Designing a minibinder against Cas2

The target is the CRISPR-associated endonuclease Cas2 from Betaproteobacteria.

Target sequence: MTTTRPRLTRWHIAYDIADPRRLRRVERALAAVGERVHNSLFVCELSAAELSALQTRLDERIDAGADVLRYTPLCRRDEARLRHLGRSASPDRADAWIV

Starting binder sequence: DRKAYKKVASLMTAFVDGDISADELIRELIILFKENPEARELALYELIDYYADMIEGAEDEEDKEEAEKLKEAIEILQSVYDKVANQ

Predicted starting complex, target first:
Amino acid sequence: MTTTRPRLTRWHIAYDIADPRRLRRVERALAAVGERVHNSLFVCELSAAELSALQTRLDERIDAGADVLRYTPLCRRDEARLRHLGRSASPDRADAWIV
Amino acid sequence: DRKAYKKVASLMTAFVDGDISADELIRELIILFKENPEARELALYELIDYYADMIEGAEDEEDKEEAEKLKEAIEILQSVYDKVANQ
Repeated sequence: MTTTRPRLTRWHIAYDIADPRRLRRVERALAAVGERVHNSLFVCELSAAELSALQTRLDERIDAGADVLRYTPLCRRDEARLRHLGRSASPDRADAWIV
Repeated sequence: DRKAYKKVASLMTAFVDGDISADELIRELIILFKENPEARELALYELIDYYADMIEGAEDEEDKEEAEKLKEAIEILQSVYDKVANQ
């Protein structure tokens, strides 16, 4: 899981956090590793190990019953467009392709 | 180039969230700033703006404890920057 240390994947991370203090905690954690591009949306370029660590940290900061996190990989536009029968383009947790 | 200041941002987040102490933040920031002199200026500039937004949010919600912690994090960052940059 950390074997591809130099390879980074671009992720859109969208969130809907019900509590203002939790919202700031989530946004702080995201700002440490990425860039805010819209309200409630960050872009992060992460290795697999960095993504796993971020997911763990965000899971610790949210209320799963009230909050939403969505991770969308942007590995390559070509891979996204080759989804005629899309197999390898779906990450294991392509949690809600919002777009 | 942005990696060093993102590590700084991670440490400050850990401090504000209560995962590390002020002393731990200071020690780690000194190491990072000595190892990454080019990133010191950029990290300070970007994090101040980001924390200012968070401080405003906390103050608008009258969350004084969080606002003070955020301000403390920035004060530590500036103090370490001044110490390392003047060596």

All structures and binding outcomes here are predictions from modeled interfaces, not measurements.

1. The first step changes the binder from S to K at position 10, R to E at 27, I to K at 48 and M to H at 54. Predicted affinity decreases. Neither design has a reliable placement on the target, so contacts cannot explain the difference. The starting sequence remains the baseline.

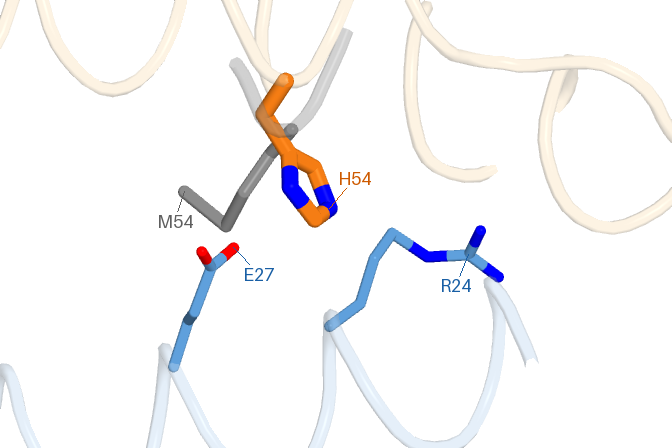
M to H at binder position 54 near target R24 and E27, with the old binder overlaid on the new pose, the old side chain gray, the new one orange and target residues blue. The close-ups each come from a single predicted structure, whose polar contacts are dashed; the text goes by what most predictions agree on, which may be fewer bonds.

2. Changing K to F at position 6 and M to Q at 54 brings a large increase in predicted affinity. A defined complex emerges. Binder F6 rests against target A32, V33 and G34, a patch suited to a nonpolar ring. Binder Q54 lies along target R24 and R28, hydrogen bonding to the backbone of R24 and to R28. Either change or both may be responsible, and both enter the baseline.

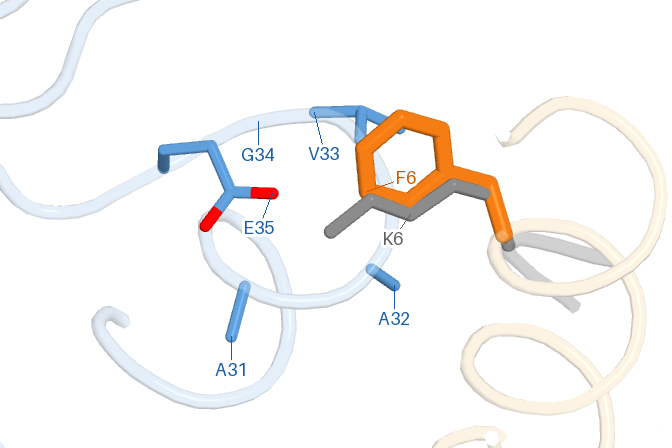
K to F at binder position 6, beside target A31 through E35.

3. With R to G at position 2, A to P at 58, E to R at 66 and L to F at 70, predicted affinity decreases sharply. The binder no longer docks convincingly. In the baseline, binder R2 forms a salt bridge with target E35, and binder E66 pairs with target R24 and R28. Arginine at 66 probably repels those partners, while proline may distort the third helix. The baseline stands.

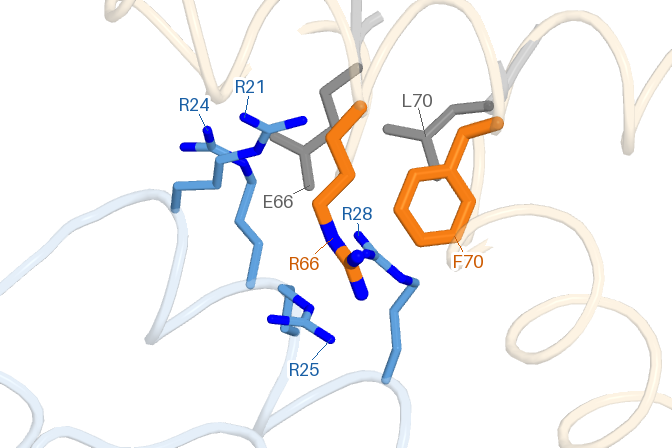
E to R at binder position 66 and L to F at 70, overlaid on the earlier pose near target R21, R24, R25 and R28.

4. The next changes are R to Y at position 2 and E to L at 66. Predicted affinity again decreases greatly, and the pose becomes uncertain. Neutral side chains cannot keep the salt bridges to target E35, R24 and R28. Removing these charges thus appears costly even without reversing one, though the two positions cannot be judged separately. Neither change is kept.

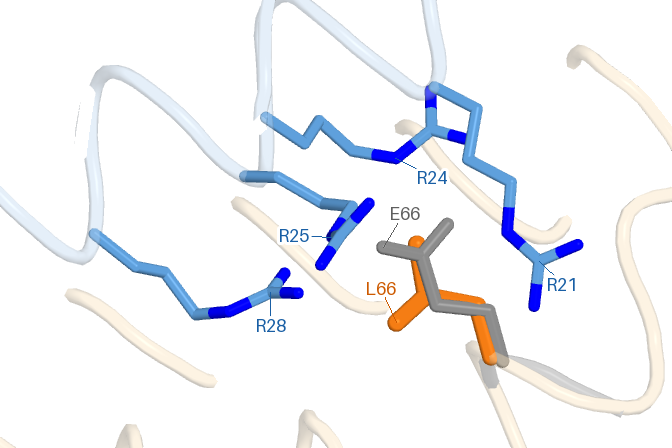
E to L at binder position 66, overlaid on the earlier pose near target R21, R24, R25 and R28.

5. This step combines A to D at position 14, A to K at 22, Y to F at 50 and E to D at 61, and predicted affinity increases greatly. Binder D14 gains a salt bridge to target R57, and binder D61 gains one to target R24 while still touching P20. Binder F50 gives up tyrosine's hydrogen bonds to the target backbone at E27 and R28 but nestles against E27, R28 and A31. Binder T13 now hydrogen bonds to the target R28 backbone and binder V16 meets that residue, while binder K22 makes no lasting contact. Better charge pairing plausibly contributes, and all four changes join the baseline.

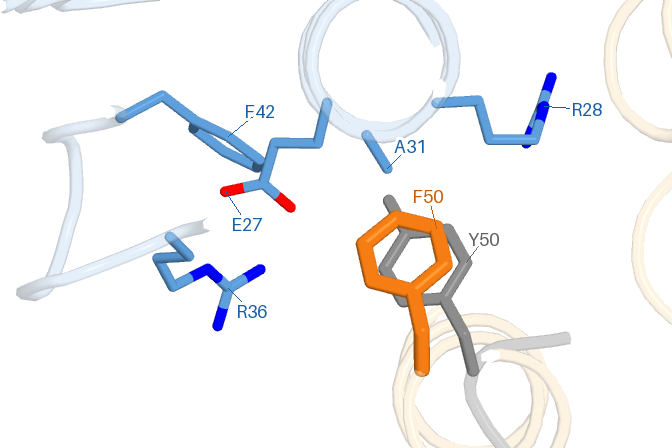
Y to F at binder position 50, beside target E27, R28, A31, R36 and F42.

6. After F to K at position 6 and Q to H at 54, predicted affinity decreases. Binder K6 still covers target A32 to G34 and adds a salt bridge to E35. Binder H54 hydrogen bonds to target E27 and R28 but misses the backbone of R24. Binder G57 also loses its hydrogen bond to target R24, and binder T13 and V16 lose their new links to target R28. These losses may outweigh the gains. The baseline is unchanged.

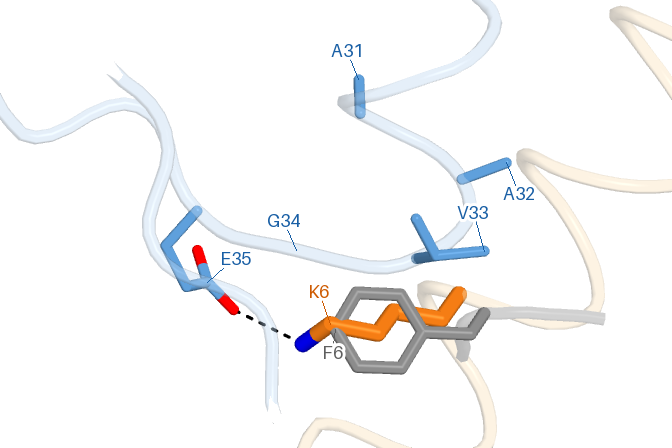
F to K at binder position 6, beside target A31 through E35.

7. Changing D to Q at position 17, F to V at 50, Y to H at 51 and E to I at 65 causes a large decrease in predicted affinity. No dependable pose remains. Binder D17 had paired with target R25, R28 and R61, and binder E65 with target R21. Losing both acids, along with the ring that covered target A31, is a likely cause. The changes are discarded.

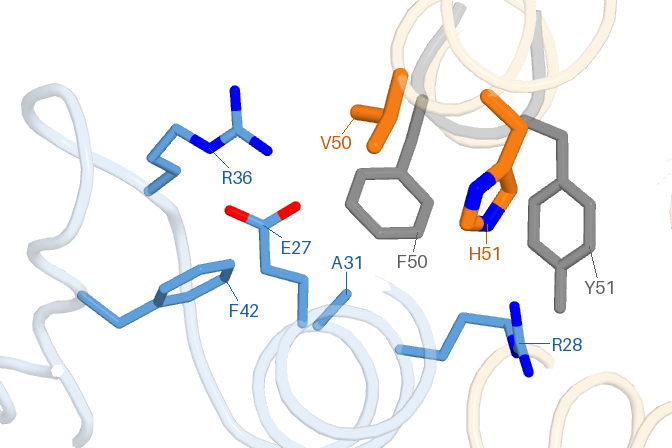
F to V at binder position 50 and Y to H at 51, overlaid on the earlier pose near target E27, R28 and A31.

8. For D to I at position 14, F to R at 50, A to I at 58 and E to D at 66, predicted affinity decreases steeply. Binder I14 only grazes target R57, without a salt bridge. Binder R50 hydrogen bonds to the target A31 backbone but leaves E27 and R28. Binder D66 keeps the bridge to target R24 and loses R28, suggesting that reach matters here as well as charge. The baseline holds.

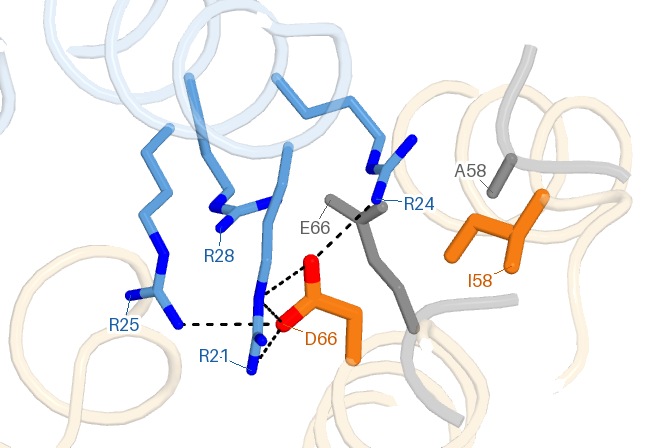
E to D at binder position 66 and A to I at 58, beside target R21, R24, R25 and R28.

9. This step makes F to H at position 6, F to Y at 50, E to M at 66 and L to V at 70. A large decrease in predicted affinity follows, and the placement becomes unreliable. Methionine cannot replace glutamate's salt bridges to target R24 and R28, and valine may fall short of R28. Tyrosine at 50 allowed docking in step 2, so it is unlikely to be the whole explanation. Nothing carries forward.

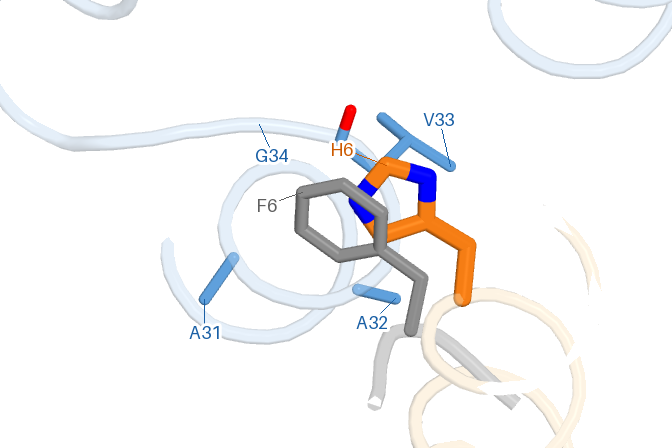
F to H at binder position 6, beside target A31 through G34.

10. With S to A at position 10, F to H at 50, A to I at 58 and D to H at 63, predicted affinity decreases substantially. The model cannot settle on a complex. Binder D63 had formed salt bridges with target R21 and R24, which histidine cannot do, and a more polar ring at 50 may suit target A31 less well. The baseline is retained.

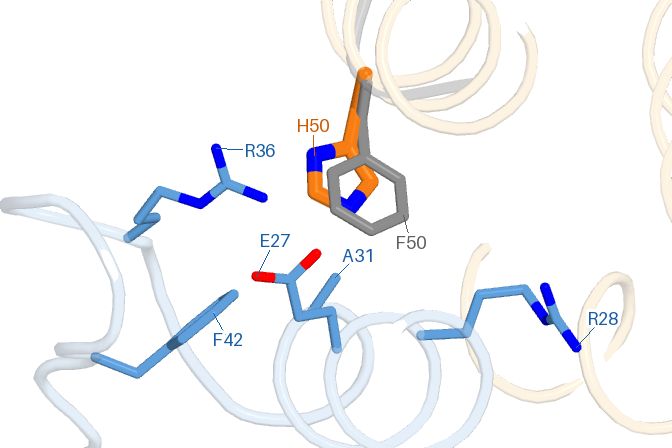
F to H at binder position 50, overlaid on the earlier pose near target E27, R28 and A31.

11. Predicted affinity decreases with F to L at position 6 and D to Q at 61. Binder L6 touches target A32 and V33 but no longer G34. Binder Q61 stays against target P20 without the salt bridge to R24, and binder E66 stops resting against target R21. Less coverage and a missing charge could both contribute, and neither change is adopted.

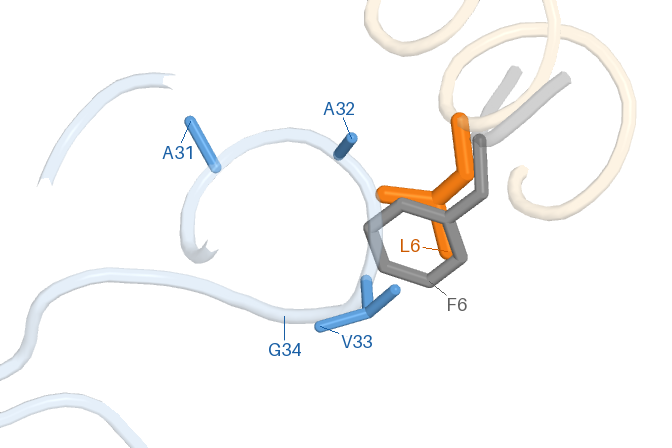
F to L at binder position 6, beside target A31 through G34.

12. The changes R to K at position 2, F to Q at 6, D to Q at 17 and Q to Y at 54 produce a large decrease in predicted affinity. The docking is uncertain. As in step 7, the acid facing target R25, R28 and R61 is gone, and bulky tyrosine may not reproduce glutamine's hydrogen bonds to target R24 and R28. The baseline stays.

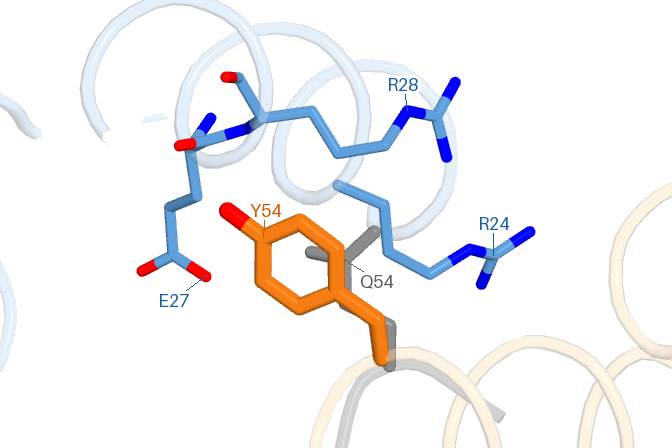
Q to Y at binder position 54, beside target R24, E27 and R28.

13. Next come F to V at position 6, F to I at 50, D to Y at 63 and E to W at 66. Predicted affinity decreases greatly, leaving no trustworthy pose. Smaller branched side chains replace the rings over target A31 to G34, while large neutral ones replace acids paired with target R21, R24 and R28. Shape and charge matching probably both suffer, and the set is dropped.

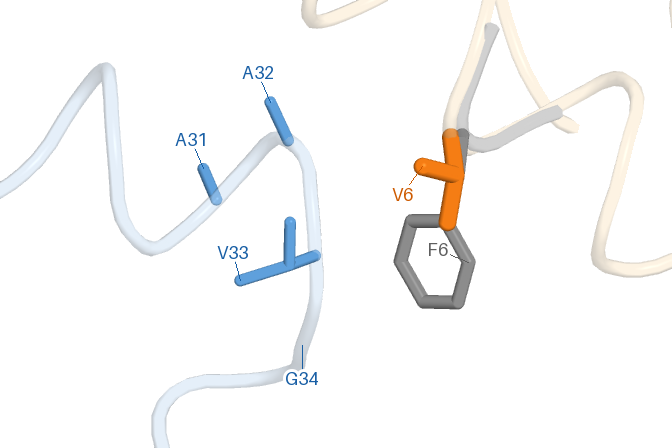
F to V at binder position 6, overlaid on the earlier pose near target A31 through G34.

14. When the changes are V to S at position 16, F to Y at 50, D to T at 63 and E to R at 66, predicted affinity decreases sharply. The binder has no clear placement. The acids at 63 and 66 are again removed, this time with a positive charge introduced where target R24 and R28 would likely repel it. The baseline is unaltered.

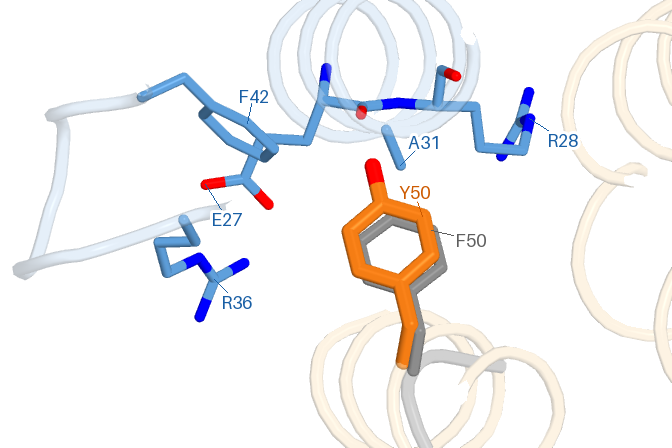
F to Y at binder position 50, overlaid on the earlier pose near target E27, R28 and A31.

15. Combining K to R at position 3, A to K at 9, Q to P at 54 and D to N at 61 gives a large decrease in predicted affinity. The pose is no longer well defined. Binder A9 had sat against target A32, where lysine may be too big. Proline removes glutamine's hydrogen bonds and may kink the third helix, and asparagine cannot form a salt bridge with target R24. None is kept.

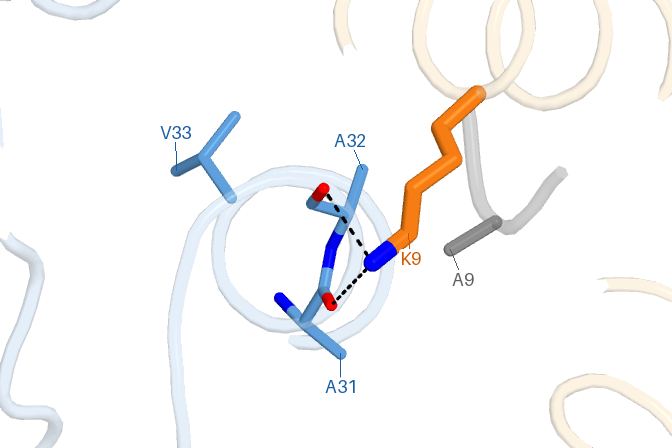
A to K at binder position 9, beside target A31, A32 and V33.

16. With A to L at position 4, Y to K at 5, S to G at 10 and E to G at 62, predicted affinity increases. Binder K5 forms a salt bridge with target E35, which tyrosine did not engage. Binder K3 and F6 also reach E35, while binder R2 switches to target E50 and binder V16 leaves target R28. Binder G10, like serine, only brushes target A32, and binder L4 and G62 make no lasting contact. The added charge pairing is a plausible cause. This design becomes the baseline.

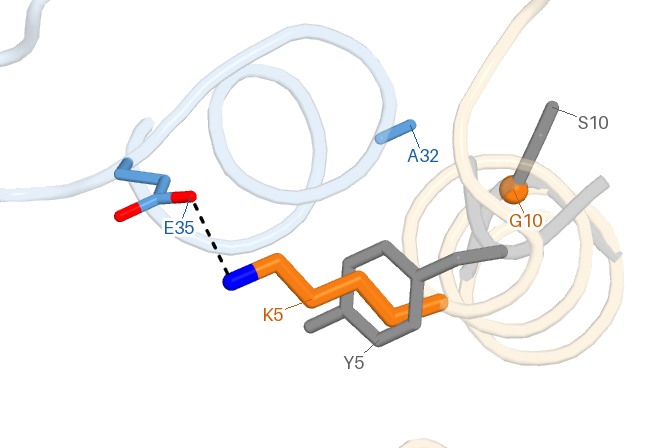
S to G at binder position 10 and Y to K at 5, beside target A32 and E35.

17. Changing F to R at position 6 and D to Y at 63 leaves predicted affinity about the same. Binder R6 covers target A32 to G34 and forms a salt bridge with E35, so a ring is not essential here. Binder Y63 leans on target R21 but loses the bridges to R21 and R24. Binder R2 returns from target E50 to E35, which binder K3 releases. Gains and losses may cancel, and the baseline is kept.

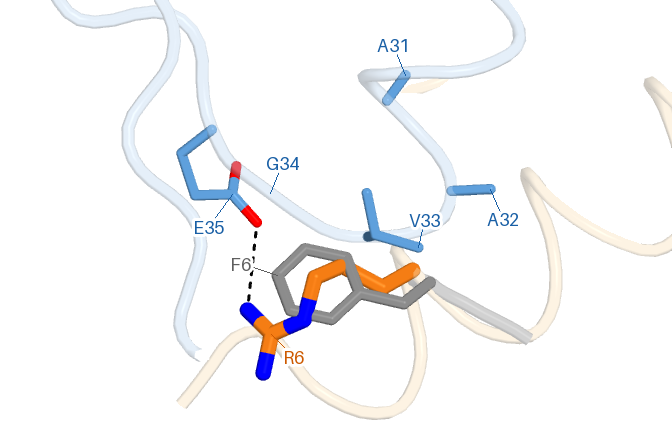
F to R at binder position 6, beside target A31 through E35.

18. For F to Y at position 6, D to G at 19, Q to F at 54 and E to K at 65, predicted affinity decreases. Binder Y6 keeps the old contacts and adds a hydrogen bond to target E35. However, binder F54 cannot hydrogen bond to target R24 or R28, and binder K65 loses the bridge to target R21. Binder F50 also separates from target E27 and R28, and binder D63 loses its bridge to target R24. These losses probably dominate, and the baseline remains.

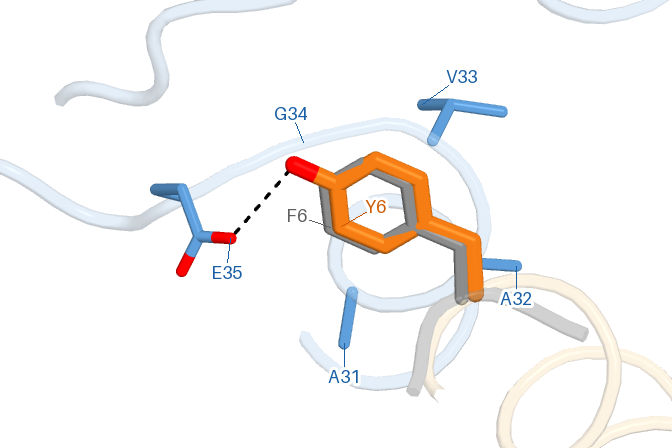
F to Y at binder position 6, beside target A31 through E35.

19. This step makes F to K at position 6, F to Y at 50, G to E at 57 and D to E at 61. Predicted affinity decreases greatly. Binder K6 pairs with target E35, but binder K3 and K5 lose that partner and binder R2 loses target E50. Binder Y50 retains only target R28, and binder E61, despite its charge, lacks the bridge to target R24. New bridges from binder D19 and E66 to target R61 and R21, respectively, apparently do not compensate. The changes are set aside.

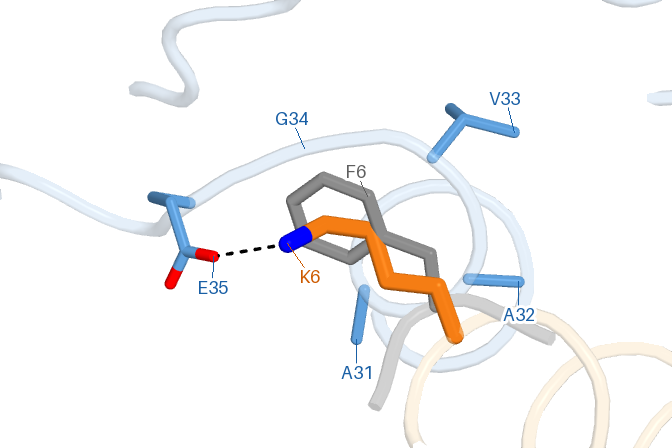
F to K at binder position 6, beside target A31 through E35.

The best design is the baseline from step 16, which accumulates the changes of steps 2, 5 and 16. Its modeled interface is confident, and its predicted affinity is far higher than at the start.

Final binder sequence: DRKLKFKVAGLMTDFVDGDISKDELIRELIILFKENPEARELALYELIDFYADQIEGAEDDGDKEEAEKLKEAIEILQSVYDKVANQ

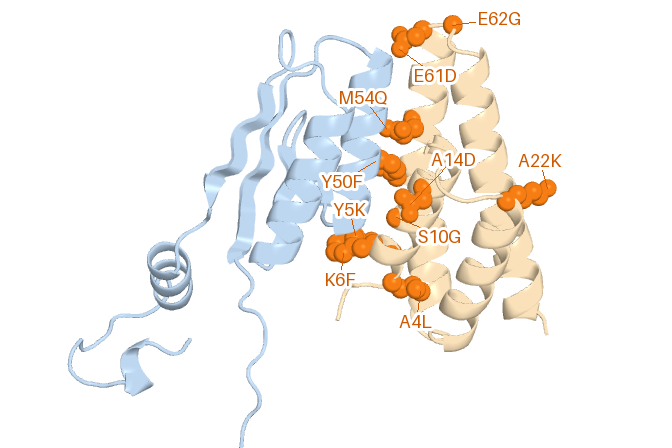
The final complex, with the target pale blue, the binder pale orange and side chains that differ from the start as orange spheres.

The predictions favor a binder that meets this target's arginines with acids. Binder D14 pairs with target R57, and binder D17 with target R25, R28 and R61. Binder D61, D63, E65 and E66 together engage target R21, R24 and R28. Length appears to matter, with aspartate favored at 61 and glutamate at 66. At the other end of the interface the charges reverse, as binder R2, K3 and K5 meet target E50 and E35.

Between these regions, the models favor phenylalanine at binder position 50 against target E27, R28 and A31, and glutamine at 54 to hydrogen bond with target R24 and R28. Binder T13, Y51 and L70 surround target R28, and the small binder A9 fits against target A31 and A32. Binder position 6 suits a side chain large enough to span target A32 to G34, such as phenylalanine or possibly arginine.

The predictions argue against removing the binder's interface acids, especially at 17 and 66, placing positive charges opposite the target's arginines, shrinking the side chains at 6 and 50, or putting proline in the third helix. Because every step combines several changes, each single-position preference remains an inference.